# Walking through a nanobody interface with a DUF3224 protein

A tryptophan, the only one in the chain, sits on a β-strand of our target, a DUF3224 domain-containing protein from Actinomycetes. Nearby are leucines, a histidine and charged loops. The binder is a nanobody, numbered sequentially rather than by an antibody scheme. All structures and outcomes here are computed predictions, and none comes from an experiment.

Target sequence: MTKQVTGVRKLKSWEDTTYSEVGDGPKAVRSSIEYEYTGDIQGTAKLEYVMLLHSDDKATFVGYEQIVGRIGDREGSVVLEHRGKLDENAATVAMSVLPDSGTGQLAGARGEGGFVGVHEDRGDAKYTMDIEFA

Starting nanobody: QVQLVESGGGLVQAGGSLRLSCAASGRIFSIYEMGWFRQAPGKEREFVAVVSWSGDYTDYAHSVKGRFTISRDNAKNTVYLQMNSLKPEDTAVYYCAVGLMFSFPGSPLYWGQGTQVTVSS

At the outset, the nanobody's CDR1 lies against target Leu53 and Asp57, CDR2 faces target His119 and Arg122, and CDR3 reaches target Trp14. Each step modifies the parent sequence, meaning the best design so far, and is compared with it. Residues belong to the nanobody unless marked as the target's.

## Step 1: S107N

S107N, in CDR3, appears in the model to leave binding unaffected. Like serine, asparagine makes a backbone-to-backbone hydrogen bond with target Trp14 and packs against target Glu15. A main-chain bond needs no particular side chain, which may explain the tolerance. Ser107 stays.

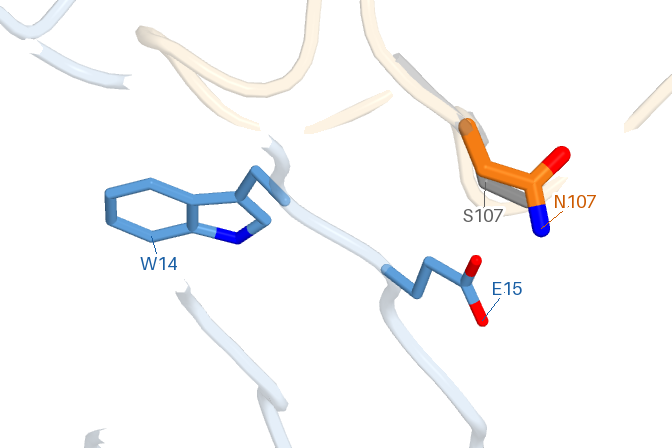
S107N beside target Trp14 and Glu15, with the old side chain gray, the new one orange and target residues blue. These views use one predicted model apiece and draw its polar contacts as dashes; a bond that most other predictions lack is treated as absent in the text.

## Step 2: M101K and L109K

With M101K and L109K in CDR3, the nanobody is likely a far poorer binder. In the parent, Met101 packs against target Leu86, Glu88, Asn89, Ala90 and His119, and Leu109 against target Asp16, Thr17 and Val29. The variant cannot be placed reliably on the target. Burying a charge in place of a hydrophobic group is often costly, but either lysine could be responsible. Both are dropped.

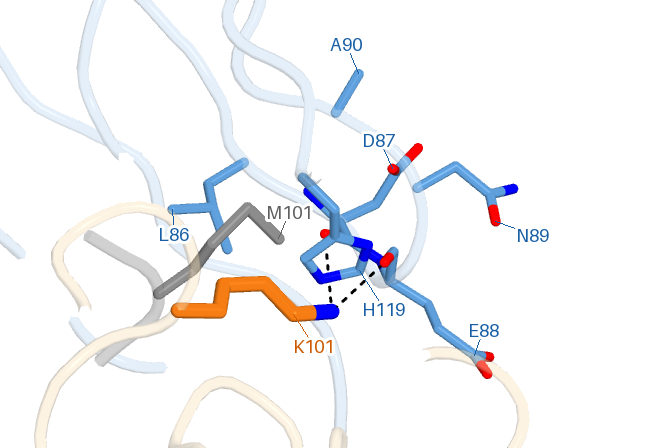
M101K with target Leu86, Glu88, Ala90 and His119.

## Step 3: R27F

The predicted effect of R27F on binding is unfavorable. Arg27, in CDR1, forms a salt bridge with target Asp57 and a hydrogen bond to the backbone of target Ser55. Phenylalanine can make neither and finds no lasting contact, suggesting that this acidic loop suits a positive hydrogen-bond donor. Arg27 stays.

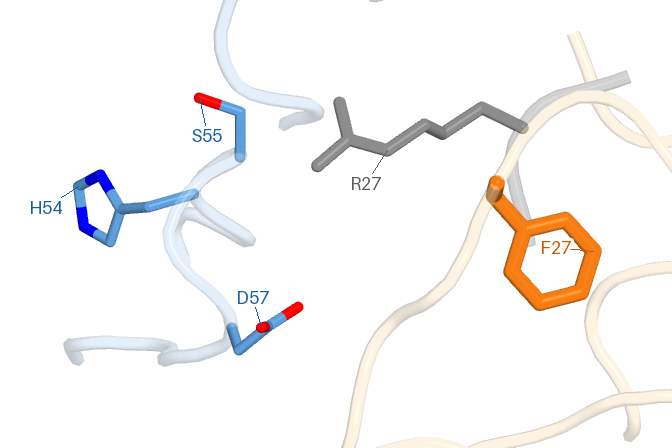
R27F with target His54, Ser55 and Asp57.

## Step 4: F104Y

For binding, F104Y is predicted to be beneficial. Phe104, in CDR3, offers only a backbone hydrogen bond to target Arg122. Tyrosine instead lies along target Leu11, Lys12 and Ser13, hydrogen bonding to that lysine's backbone, while Met101 gains contact with target Trp14. The added hydroxyl plausibly helps the ring settle against the strand. F104Y enters the parent sequence.

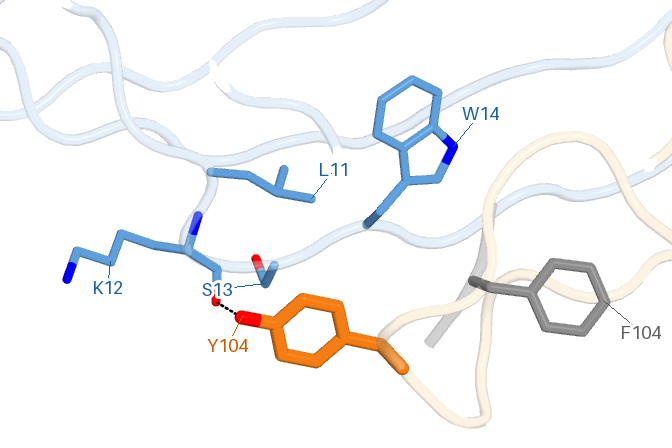
F104Y near target Leu11, Lys12, Ser13 and Trp14, with the old binder overlaid on the new pose.

## Step 5: G106S

Modeled next is G106S, which seems to leave binding about where it was. Gly106, in CDR3, makes a main-chain hydrogen bond with target Asp16, whereas serine bonds to the backbone of target Trp14. This looks like an even trade, and the parent keeps glycine.

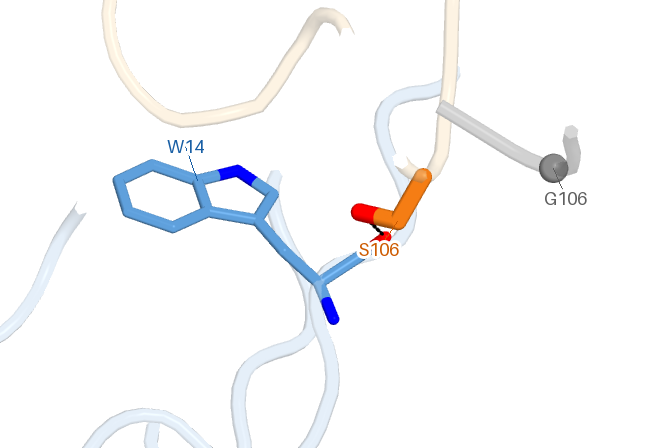
G106S near target Trp14, with the old binder overlaid on the new pose.

## Step 6: Y32F

Y32F, in CDR1, is likely on par with the parent in binding. Both rings pack against target Leu53. The starting design's hydrogen bond from Tyr32 to target Lys27 is already absent in this parent, so removing the hydroxyl probably costs little. Tyr32 is retained.

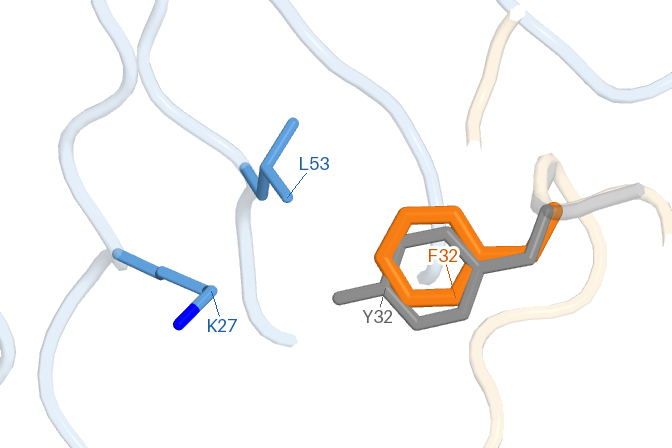
Y32F with target Lys27 and Leu53.

## Step 7: Y32K and Y57F

Together, Y32K and Y57F have a strongly unfavorable predicted effect on binding. The parent's Tyr32 covers target Leu53, and Tyr57, in CDR2, rests on target His119 and Glu120. No dependable complex emerges for the variant. Lysine is a questionable partner for leucine, especially near target Lys27, but the lost hydroxyl at 57 may also matter. Neither substitution is kept.

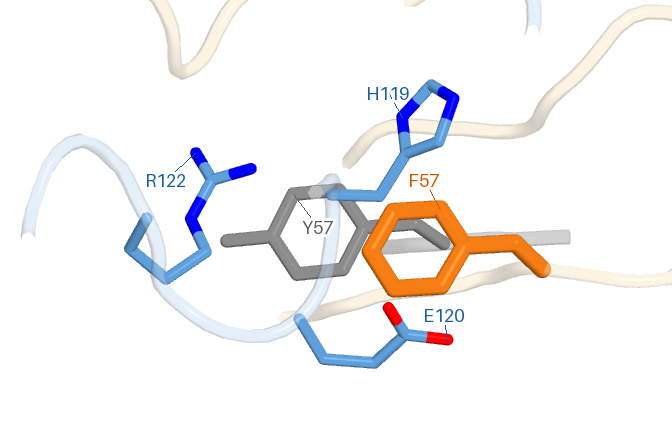
Y57F with target His119, Glu120 and Arg122.

## Step 8: Y57Q

Y57Q is computed to be highly detrimental to binding. Glutamine still touches target His119 but loses target Glu120, and CDR3 gives up contacts with target Arg122 and Leu11. A flexible amide may support this edge of the interface less well than tyrosine's broad ring. Tyr57 stays.

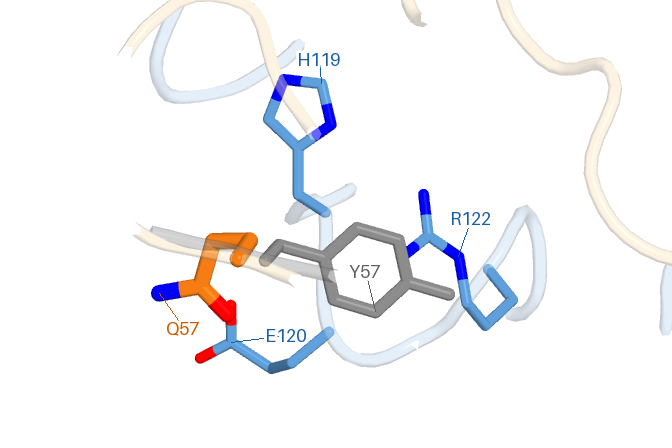
Y57Q with target His119, Glu120 and Arg122.

## Step 9: M101Y

In the model, M101Y appears to impair binding severely. Methionine now packs against target Trp14, Arg122 and Gly123, and tyrosine keeps all but the arginine. That small difference hardly explains so large an effect, though a bulky ring may fit poorly here. The substitution is discarded.

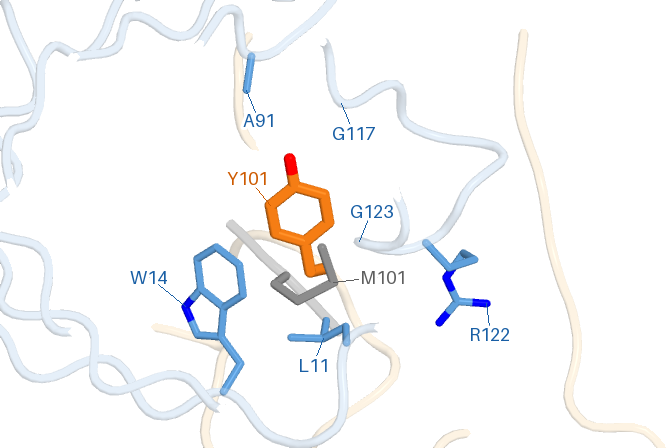
M101Y with target Trp14, Arg122, Gly123 and their neighbors.

## Step 10: D59S

D59S, in CDR2, likely binds about as well as the parent. Aspartate forms a salt bridge with target Arg122, which serine only grazes. Charge pairs exposed to water often contribute little net energy, and this may be such a case. The parent keeps Asp59.

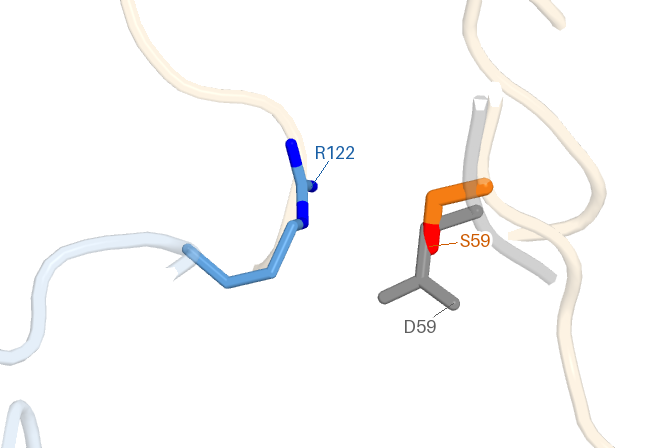
D59S opposite target Arg122.

## Step 11: G106T and S107N

The predicted effect of G106T with S107N on binding is very unfavorable. Thr106 bonds to the backbone of target Trp14, replacing glycine's bond to target Asp16, and position 107 moves its packing from target Trp14 to target Glu15. Met101 also loses target Trp14 and Arg122. Since Ser106 and Asn107 were each tolerated earlier, threonine's branched side chain is a suspect, but it is never tested alone. Both are dropped.

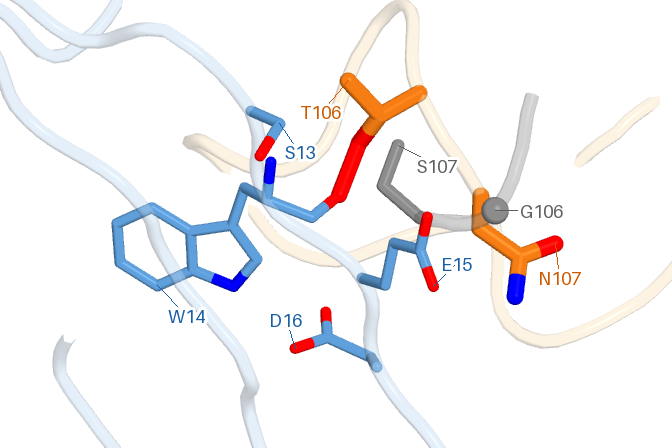
G106T and S107N along target Ser13, Trp14, Glu15 and Asp16.

## Step 12: F29E

For binding, F29E is expected to be sharply detrimental. Phe29, in CDR1, packs against target Leu53 and Asp57. Glutamate abandons both for a salt bridge with target Lys27, and several CDR3 contacts rearrange. The new charge pair apparently cannot repay the loss of hydrophobic cover on the leucine. Phe29 stays.

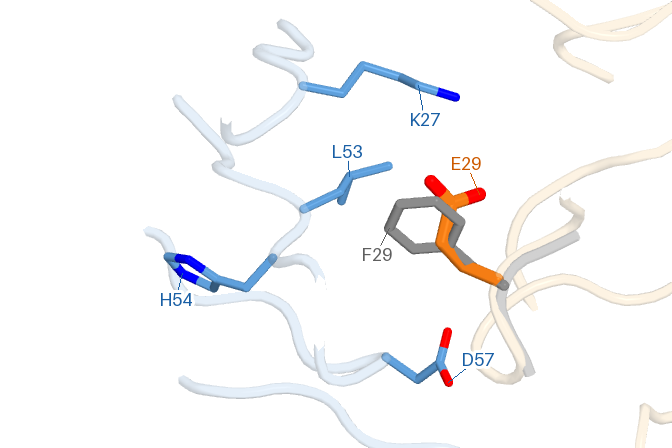
F29E with target Lys27, Leu53, His54 and Asp57.

## Step 13: F102L

F102L, in CDR3, appears to enhance binding in the model. Phe102 has a backbone hydrogen bond to target Arg122, while leucine makes only glancing contact there, and Leu100 gains packing against target Met51. These contacts do not readily explain the gain, though a smaller side chain may let the loop settle. F102L joins F104Y in the parent sequence.

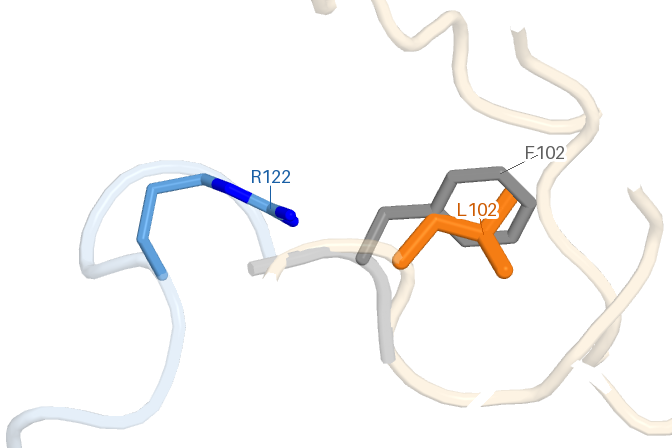
F102L near target Arg122.

## Step 14: M101P

M101P likely makes a poorer binder than the parent. Proline keeps methionine's contacts with target Trp14 and Gly123 but loses target Arg122, and Ile31 slips off target Asp57 and Lys58. Proline restricts the backbone, which may be awkward for this loop arrangement. The parent is unchanged.

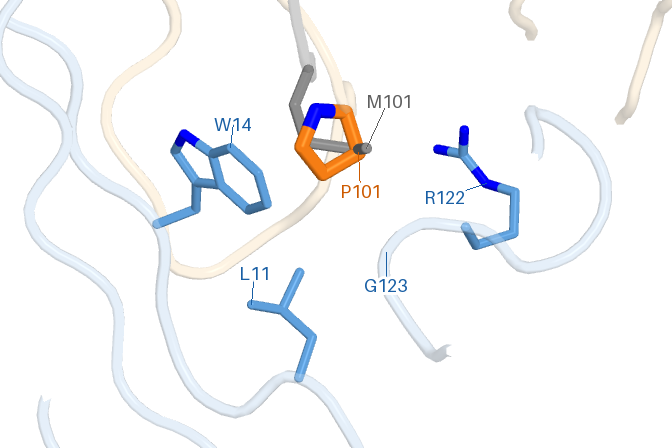
M101P with target Leu11, Trp14, Arg122 and Gly123.

## Step 15: M101P and G106S

Combined, M101P and G106S have a favorable predicted effect on binding. The nanobody shifts on the target. Position 101 leaves target Trp14, Arg122 and Gly123 to pack against target Leu86 and Glu88. Ser106 gives up glycine's bond to target Asp16 and just brushes target Leu11 and Trp14. Arg27 trades target Ser55 and Asp57 for a salt bridge with target Glu21 and hydrogen bonds to the backbone of target Gly23 and Asp24.

Proline alone was unfavorable, and serine alone was neutral on an earlier parent, so the benefit seems to depend on the combination. Both substitutions reduce flexibility and may together favor a different loop shape. Both enter the parent sequence.

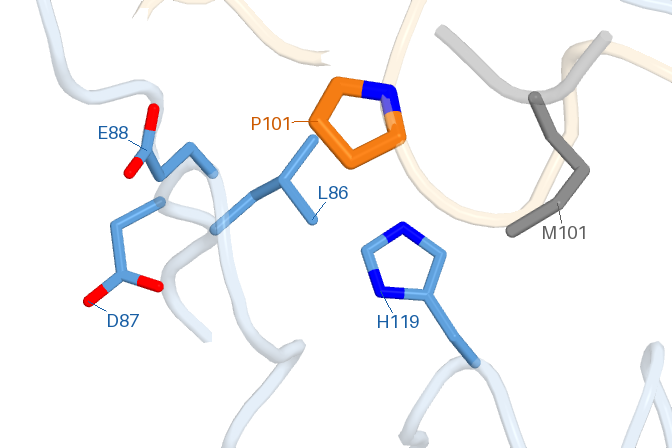
M101P near target Leu86, Asp87, Glu88 and His119, with the old binder overlaid on the new pose.

## Step 16: S54E

S54E is predicted to be very detrimental to binding. In the shifted pose, Ser54 of CDR2 hydrogen bonds to target Glu88 through both backbone and side chain. Glutamate loses those bonds and brings one negative charge close to another, which probably adds repulsion. Ser54 stays.

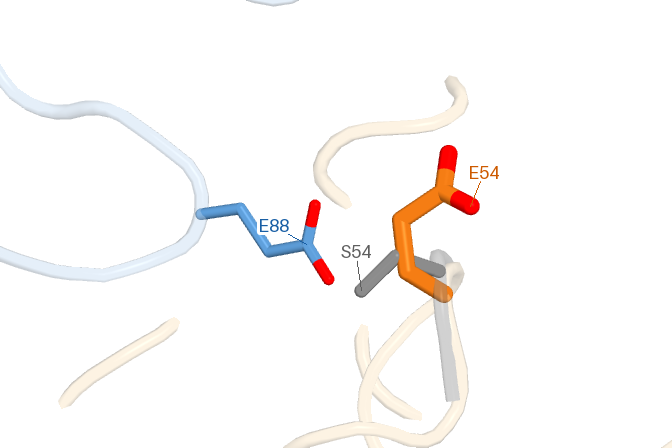
S54E facing target Glu88.

## Step 17: S54T and L102F

The model pairs S54T with L102F, and binding appears greatly impaired. Threonine scarcely reaches target Glu88, losing serine's hydrogen bonds. Leu102 by now sits among target Trp14, Leu86, Ala91, Gly117, Val118 and His119; phenylalanine occupies much the same place, touching target Ala90 instead of Ala91. Pro101 also loses target Glu88. Lost bonds, extra bulk or both could be responsible, and neither substitution is kept.

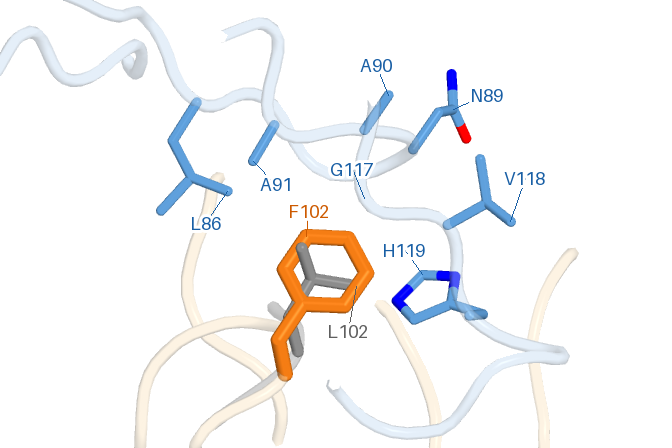
L102F with target Leu86, Ala90, Ala91, Gly117, Val118 and His119.

## The resulting design

The best design is that of step 15, carrying M101P, F102L, F104Y and G106S. It is predicted to bind far better than the starting nanobody, with a confidently modeled interface.

Final nanobody: QVQLVESGGGLVQAGGSLRLSCAASGRIFSIYEMGWFRQAPGKEREFVAVVSWSGDYTDYAHSVKGRFTISRDNAKNTVYLQMNSLKPEDTAVYYCAVGLPLSYPSSPLYWGQGTQVTVSS

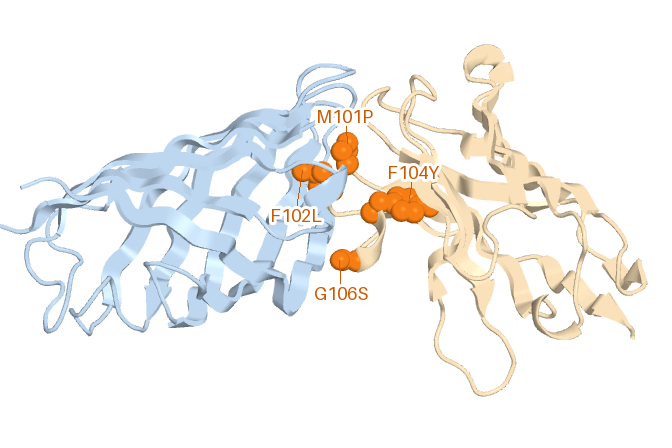
The final complex, with the target pale blue, the binder pale orange and side chains that differ from the start as orange spheres.

## What this target wants from a binder

The predictions favor hydrophobic cover on two patches. One, around target Trp14, Leu86 and His119, takes leucine at 102, with Pro101 alongside when Ser106 is also present. The other, around target Leu53, takes Phe29, Leu100 and an aromatic ring at 32. Tyr57 adds a ring against target His119. Tyrosine is preferred to phenylalanine at 104, although its strand contacts do not persist in the final pose.

Around these patches, the models favor well-matched polar groups: arginine at 27 for the acidic loops, and a small serine at 54 for target Glu88. In the final pose, Ser30 also hydrogen bonds to target Asp56, and Tyr32 and Tyr110 to target Lys27. Asp59's salt bridge appears dispensable where tested.

The predictions argue against glutamate at 29 or 54, phenylalanine at 27, glutamine at 57 and tyrosine at 101. Lysines replacing packing residues and threonines replacing smaller ones also fare badly, though only paired substitutions test them. Above all, CDR3 is best judged as a whole, since the modeled effect of one residue can reverse with a change elsewhere in the loop.